# Fitting a minibinder to ICEBs1 excisionase

The surface covered on ICEBs1 excisionase, from Bacillales, combines a helix bearing two arginines with nearby loops rich in hydrophobic residues. A 94-residue minibinder meets it with its second and third helices. All structures and outcomes here are computed rather than measured, so real binding may differ.

Target sequence: MSNTRHFYDAKDVSLILGVSERTAYYRIQEMNKELKSKGYYAEQGKIPKLYFHEKYPFIPKSEEAISK

Starting binder: GMEEAADRIYRELFEEYKPEIEELKRRVEELGGTPELQRRLRDAVEDVAVDIADKLWDRVRAEFGLSPEERAELRRAVRRRMREAMRELLRIIQ

In silico complex, binder last:
């Protein structure tokens, strides 16, 4: 099983970006296509937190910073 | 300064995308404005808001060498403008 400490799911991304879960899922899907094209493991419906923050550098790595 | 550049670039990006959303709204109405089409219109607004944030980040950072404090300030400014774009574009499609 994937370790949720290292991944965001669609609900997480939805809350972080302020978008619907549908839009969040689409964004995760596109990021996972990029990961697979680079030879990395990609699990449906989840995205490594590290990769997410590379793609959205304007999002801080802590939810406390996001809310403020 | 950076805040002035961020505001200028944000306005340019917003005005670039606004007509695309207005045209999409018109097309949705022509096709009957079904609930599914309206959901897809809202999805498009969300995508545009995130795209504006992404481009705003890239363009401001390209103009400035930023200290860690200035990067943190820019992150906050970009997130604020992403939310602003979302609110304004949602208002347009309602």
């Amino acid at each position: 099983m994937s370790n949720t400490r290292h991944f965001y799911d669609a609900k997480d991304v939805s809350l972080i970006l302020g978008v619907s879960e549908r839009t969040a899922y689409y964004r995760i899907q596109e990021m996972n296509k990029e990961l697979k094209s680079k030879g990395y493991y990609a699990e449906q419906g989840k995205i490594p937190k590290l990769y997410f923050h590379e793609k959205y550098p304007f999002i801080p790595k802590s939810e406390e910073a996001i809310s403020k | 300064g950076m805040e002035e550049a961020a505001d200028r670039i944000y306005r340019e990006l917003f005005e670039e995308y606004k007509p695309e959303i207005e045209e999409l709204k018109r097309r949705v109405e022509e096709l009957g404005g079904t609930p599914e089409l309206q959901r897809r219109l809202r999805d498009a607004v969300e995508d545009v808001a995130v795209d504006i944030a992404d481009k705003l980040w890239d363009r401001v950072r390209a103009e400035f060498g930023l200290s860690p404090e200035e990067r943190a300030e820019l992150r906050r400014a970009v997130r604020r403008r992403m939310r602003e774009a979302m609110r304004e574009l949602l208002r347009i499609i309602q």

Each step makes replacements in the parent, the best design so far.

## 1. D58S+R79L

How would you describe the impact of D58S+R79L on binding?

Prediction: Negative, most likely. The binder's Arg79 hydrogen-bonds to the backbone of target Phe58 and Ala65 and rests against Ile59 and Pro60. Leucine cannot make those bonds and touches only Phe58, which may explain the decline. Binder position 58 has no lasting contact with either side chain.

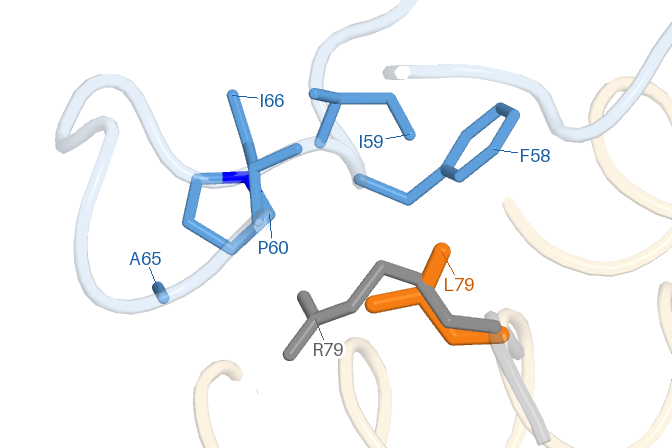
R79L near target Phe58, Ile59, Pro60 and Ala65, with the old side chain gray, the new one orange and target residues blue. Only one of the repeated predictions is pictured each time, with dashes for its possible hydrogen bonds; the text counts only contacts that most of the models share.

## 2. R40Y

Is R40Y predicted to improve on the parent?

Prediction: No, a large step backward. Tyrosine removes a positive charge from binder helix 2 near target Arg22 but finds no stable contact, and binder Arg79 loses its bond to Phe58. Relieving repulsion should help, so the contacts leave this result largely unexplained.

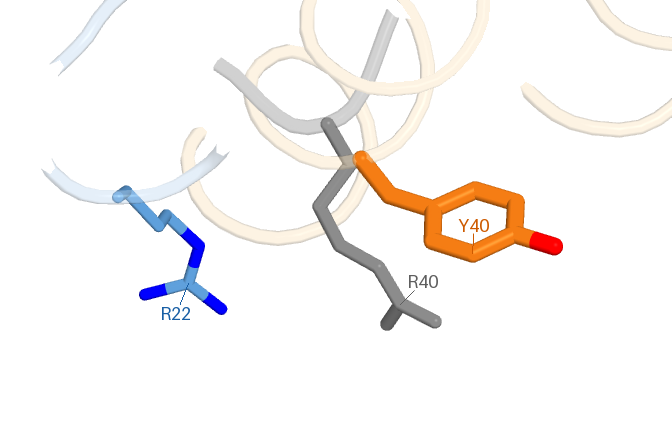
R40Y near target Arg22.

## 3. V78I+M82Q

Judge V78I+M82Q: does binding drop?

Prediction: Yes, sharply, and the binder cannot be placed with confidence. In the parent's helix 3, Val78 and Met82 both lie against target Phe58, and Met82 also reaches Leu17. Extra bulk or a polar amide could each upset this greasy patch.

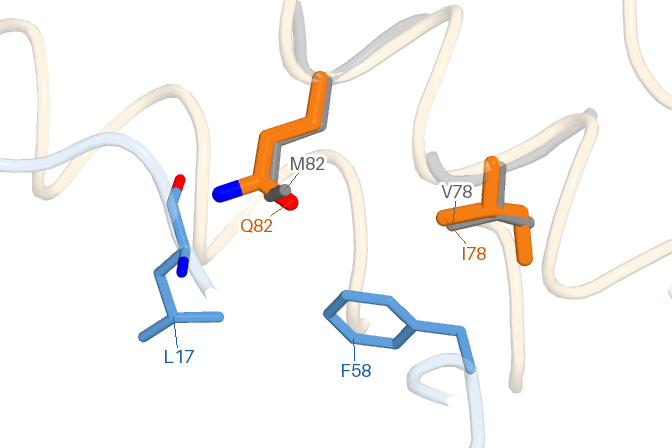
V78I+M82Q laid onto the parent's pose, near target Leu17 and Phe58.

## 4. P19G+E46A

How does P19G+E46A compare with the parent?

Prediction: It probably underperforms badly, with no reliable docking. The binder's Glu46 sits against target Val19, Ser20 and Thr23, hydrogen-bonding to the last two. Alanine cannot supply those bonds, though glycine in helix 1, away from the interface, might also loosen the fold.

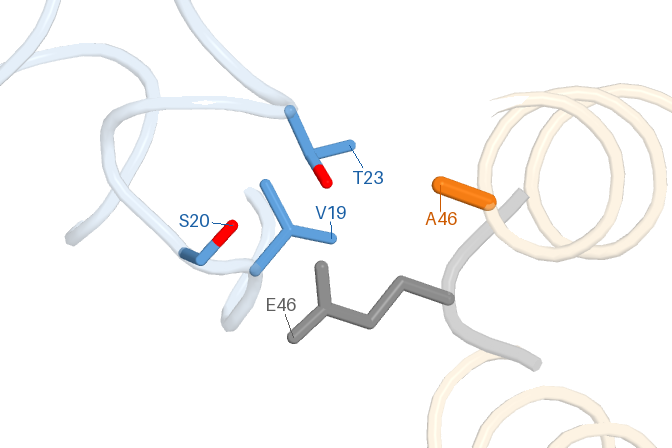
E46A near target Val19, Ser20 and Thr23.

## 5. D51T

What impact does D51T have on binding?

Prediction: Negative, most likely. Binder position 51, in helix 2, trades a salt bridge with target Arg27 for a hydrogen bond. New packing elsewhere, against target Arg22 and Leu17, apparently fails to offset the change in this setting.

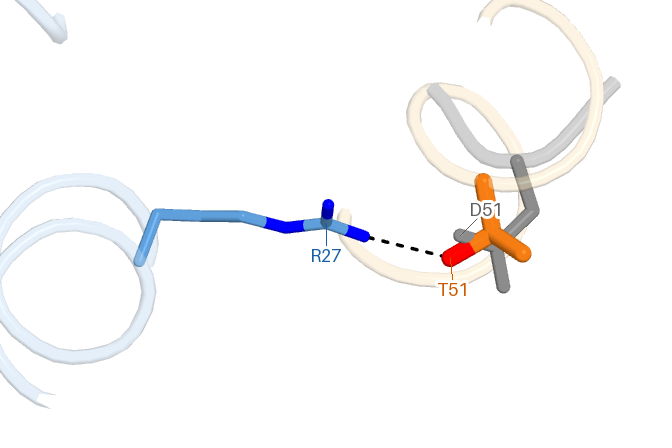
D51T near target Arg27.

## 6. D47N+R75V

Would you expect D47N+R75V to be an improvement?

Prediction: No, roughly equal. Binder Asn47 hydrogen-bonds to target Arg27 in place of a salt bridge. In helix 3, Val75 gives up arginine's bond to the target's Pro57 backbone but leans on Phe58 and Pro60. The effects may be small or may cancel.

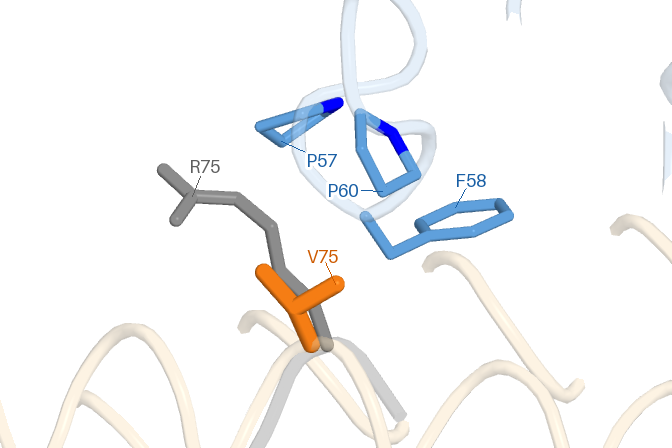
R75V near target Pro57, Phe58 and Pro60.

## 7. R75Y+M82I

Does binding fall with R75Y+M82I?

Prediction: Yes, steeply, and the binder's placement becomes uncertain. Both binder positions touch target Phe58 in the parent. A rigid ring may crowd that loop, or branched isoleucine may lack methionine's reach.

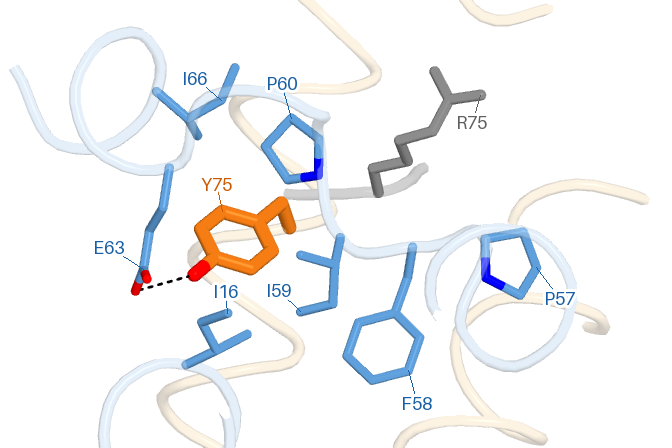
R75Y near target Pro57, Phe58, Ile59 and Pro60.

## 8. R79L

How does R79L alone measure up against the parent?

Prediction: It probably falls far short. Binder Leu79 only grazes target Ile59, losing arginine's backbone bonds and Pro60 contact. Leucine seems too short to lie along this loop. The contacts do not show why adding D58S softens the loss in step 1.

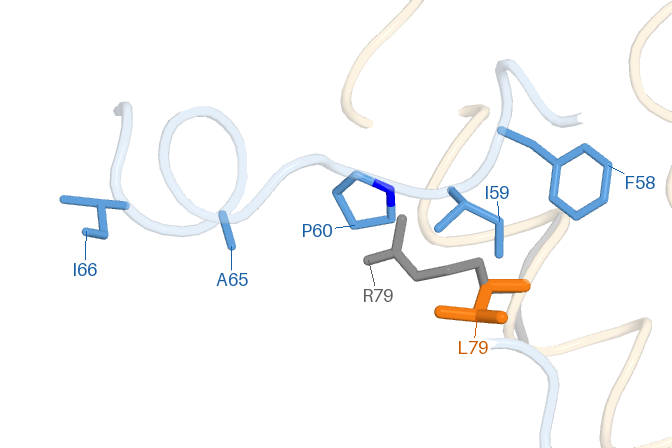
R79L near target Phe58, Ile59, Pro60 and Ala65.

## 9. D51T+R75A

How would you describe the effect of D51T+R75A?

Prediction: Positive, most likely. Binder Thr51 again hydrogen-bonds to target Arg27, while Ala75 drops the bond to Pro57 but still touches Phe58. Since D51T alone loses ground, R75A appears to supply the gain, perhaps because a small side chain lets the loop settle. Both replacements carry forward.

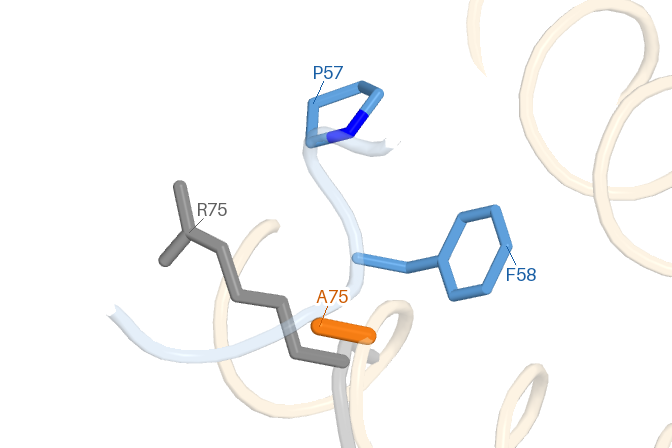
R75A near target Pro57 and Phe58.

## 10. M86W

Is M86W an improvement on the new parent?

Prediction: No, a big step backward. Met86, in binder helix 3, brushes target Leu17, Gly18 and Val19. Tryptophan holds no contact there, and binder Glu46 loses its packing against Thr23. The large ring may disturb that neighboring site.

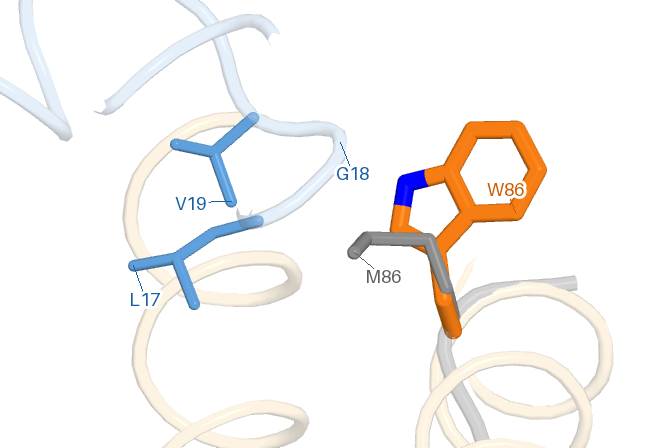
M86W near target Leu17, Gly18 and Val19.

## 11. E46D+M82V

Judge E46D+M82V: does binding weaken?

Prediction: Yes, greatly, with no dependable arrangement of the complex. Both binder side chains get shorter. Aspartate keeps the charge but may not reach target Ser20 and Thr23, while valine may fall short of Phe58. Either could be responsible.

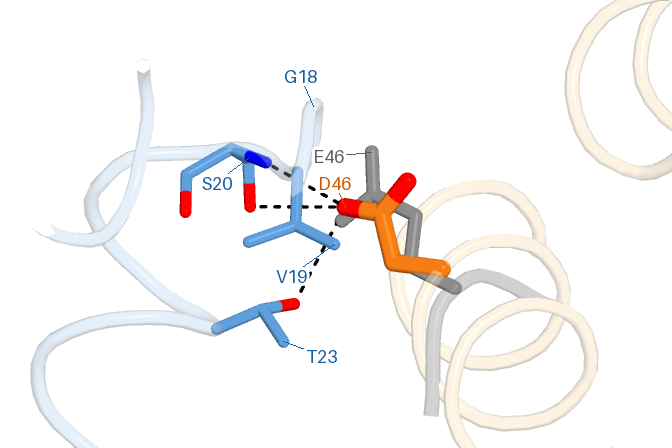
E46D near target Val19, Ser20 and Thr23.

## 12. T51V+V78L

How does T51V+V78L fare against the parent?

Prediction: It probably does much worse, and its docking is unresolved. Valine lacks the hydroxyl with which binder Thr51 can bond to target Arg27, and leucine adds bulk beside Phe58. Their effects cannot be separated.

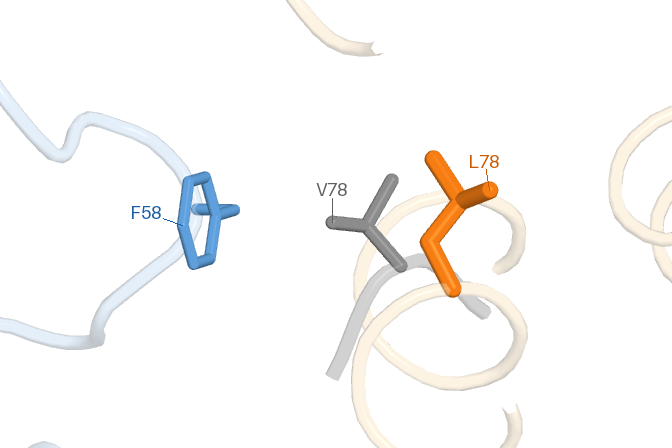
V78L laid onto the parent's pose, near target Phe58.

## 13. A53L+V78G

What does A53L+V78G do to binding?

Prediction: Its impact is most likely strongly negative, leaving no trustworthy pose. The binder's Ala53 and Val78 meet target Phe58 from separate helices. Moving bulk from one to the other may spoil the ring's seat, and glycine can also destabilize a helix.

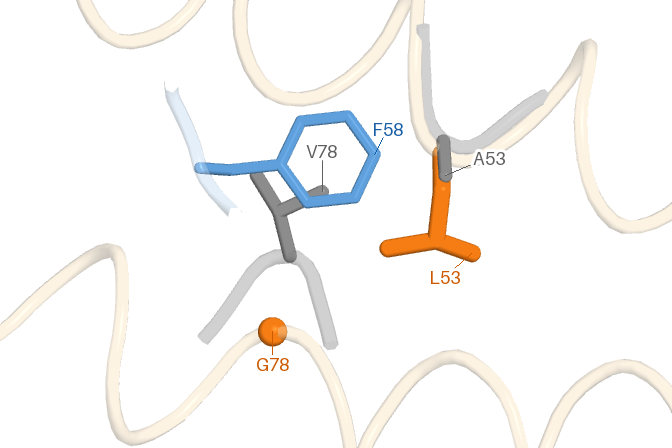
A53L+V78G near target Phe58.

## 14. D43T+L90R

Would D43T+L90R be expected to beat the parent?

Prediction: Yes, an improvement. In binder helix 2, position 43 exchanges its salt bridge and packing with target Arg22 for contact with Tyr26, whose ring may suit threonine's methyl group. Arg90, in helix 3, just skims target Gly18, where leucine had no lasting contact. Neither earns sole credit, and both are kept.

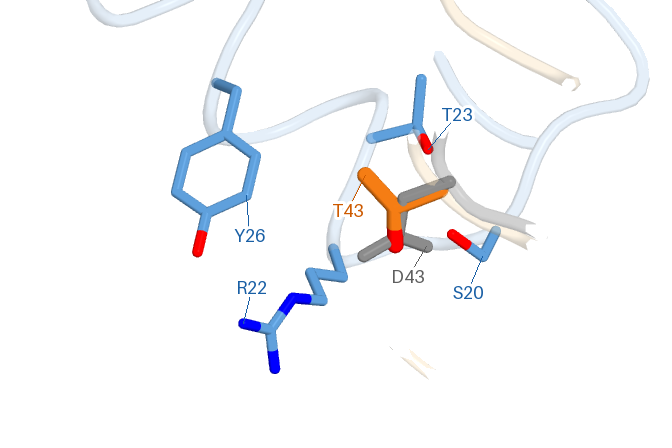
D43T near target Arg22, Thr23 and Tyr26.

## 15. D54Q

Does binding drop with D54Q?

Prediction: No, it climbs. Asp54, in binder helix 2, forms a salt bridge with target Arg27. Glutamine hydrogen-bonds to Arg27 and the Lys55 backbone and nestles against Tyr56 and Phe58. Its longer reach and donor amide plausibly let it link the target's helix and loop. This variant becomes the parent.

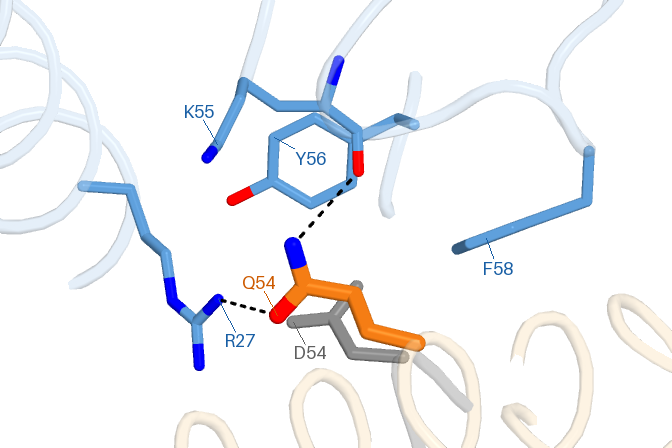
D54Q near target Arg27, Lys55, Tyr56 and Phe58.

## 16. E46Y+M86A

How do you rate E46Y+M86A against the parent?

Prediction: It probably lags far behind, with no convincing placement. Tyrosine is unlikely to reproduce binder Glu46's bonds to target Ser20 and Thr23, and alanine gives up the length with which Met86 reaches Val19. Both may matter.

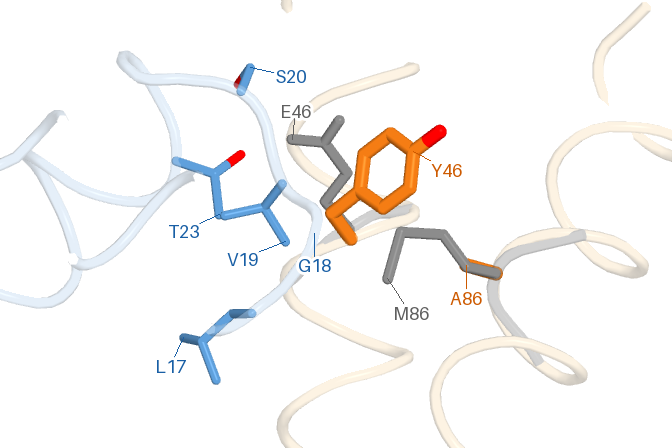
E46Y+M86A laid onto the parent's pose, near target Val19, Ser20 and Thr23.

## 17. V50L+R79Y

How would you describe the impact of V50L+R79Y?

Prediction: Negligible, most likely. Leu50, in binder helix 2, keeps target Leu17 and Arg27 and swaps Tyr56 for Val19. Tyr79 loses the bond to Phe58 and touches only Ile59. Tyrosine may cover the loop better than leucine does, or Leu50 may compensate. The parent stays.

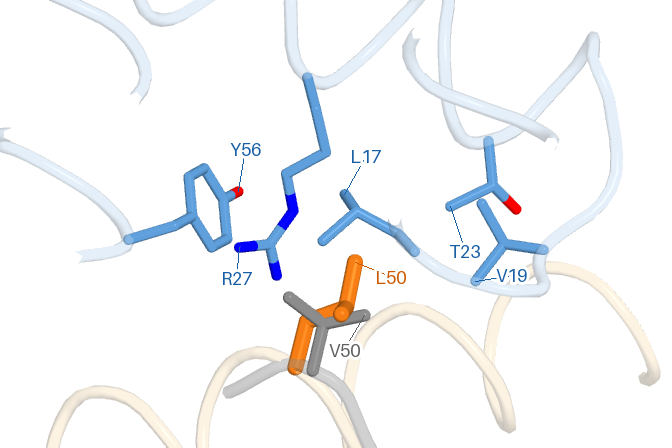
V50L near target Leu17, Val19, Arg27 and Tyr56.

## 18. E36D+R83E

Is E36D+R83E predicted to be an improvement?

Prediction: No, about equal. Shortening Glu36 in binder helix 2 breaks its salt bridge with target Arg22, while binder position 83 has no settled contact with either charge. That bridge seems dispensable in this combination.

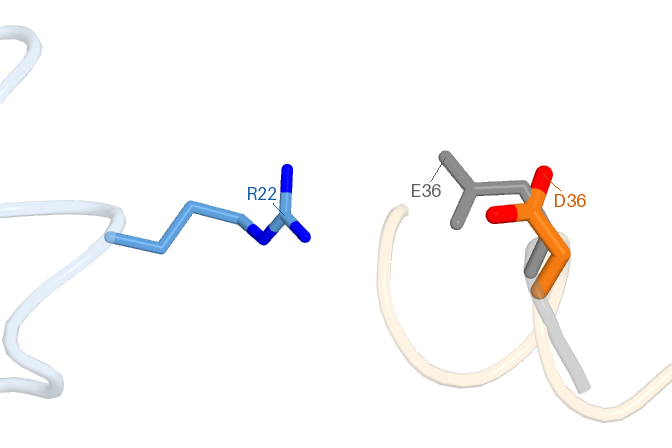
E36D near target Arg22.

## What this target wants

The best design comes from step 15. It carries D43T, D51T, D54Q, R75A and L90R and is predicted to be far better than the start, with a confidently modelled interface.

Final binder: GMEEAADRIYRELFEEYKPEIEELKRRVEELGGTPELQRRLRTAVEDVAVTIAQKLWDRVRAEFGLSPEERAELARAVRRRMREAMRELRRIIQ

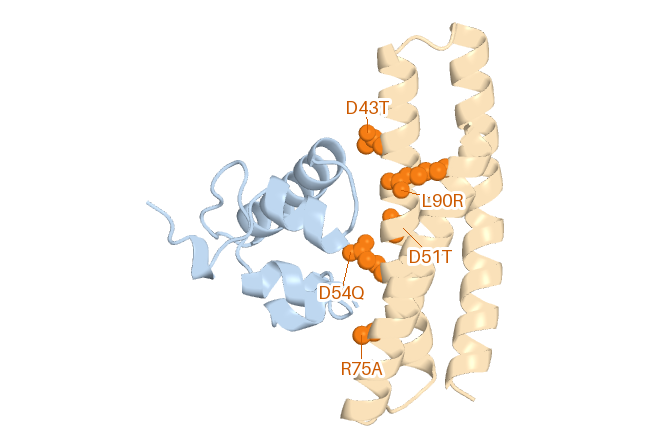
The final complex, with the target pale blue, the binder pale orange and side chains that differ from the start as orange spheres.

The predictions favor a close hydrophobic fit around target Phe58, made by binder Ala53, Trp57, Val78 and a small residue at 75. Flexible methionines at 82 and 86 cover target Leu17 and Val19, and valine or perhaps leucine suits binder position 50.

For polar contacts, they favor Glu46 at target Ser20 and Thr23, Gln54 between Arg27 and the Lys55 backbone, and Arg79 along the Phe58 loop. Binder Asp47 and Thr51 also engage Arg27, and Thr43 meets Tyr26. Salt bridges alone are a poor guide, since each improvement gives one up.

The single replacements to avoid in the binder are Tyr40, Leu79 and Trp86. Every variant altering Glu46, Val78 or Met82 is also predicted to fare far worse, so these are best kept, although each is changed only alongside another position.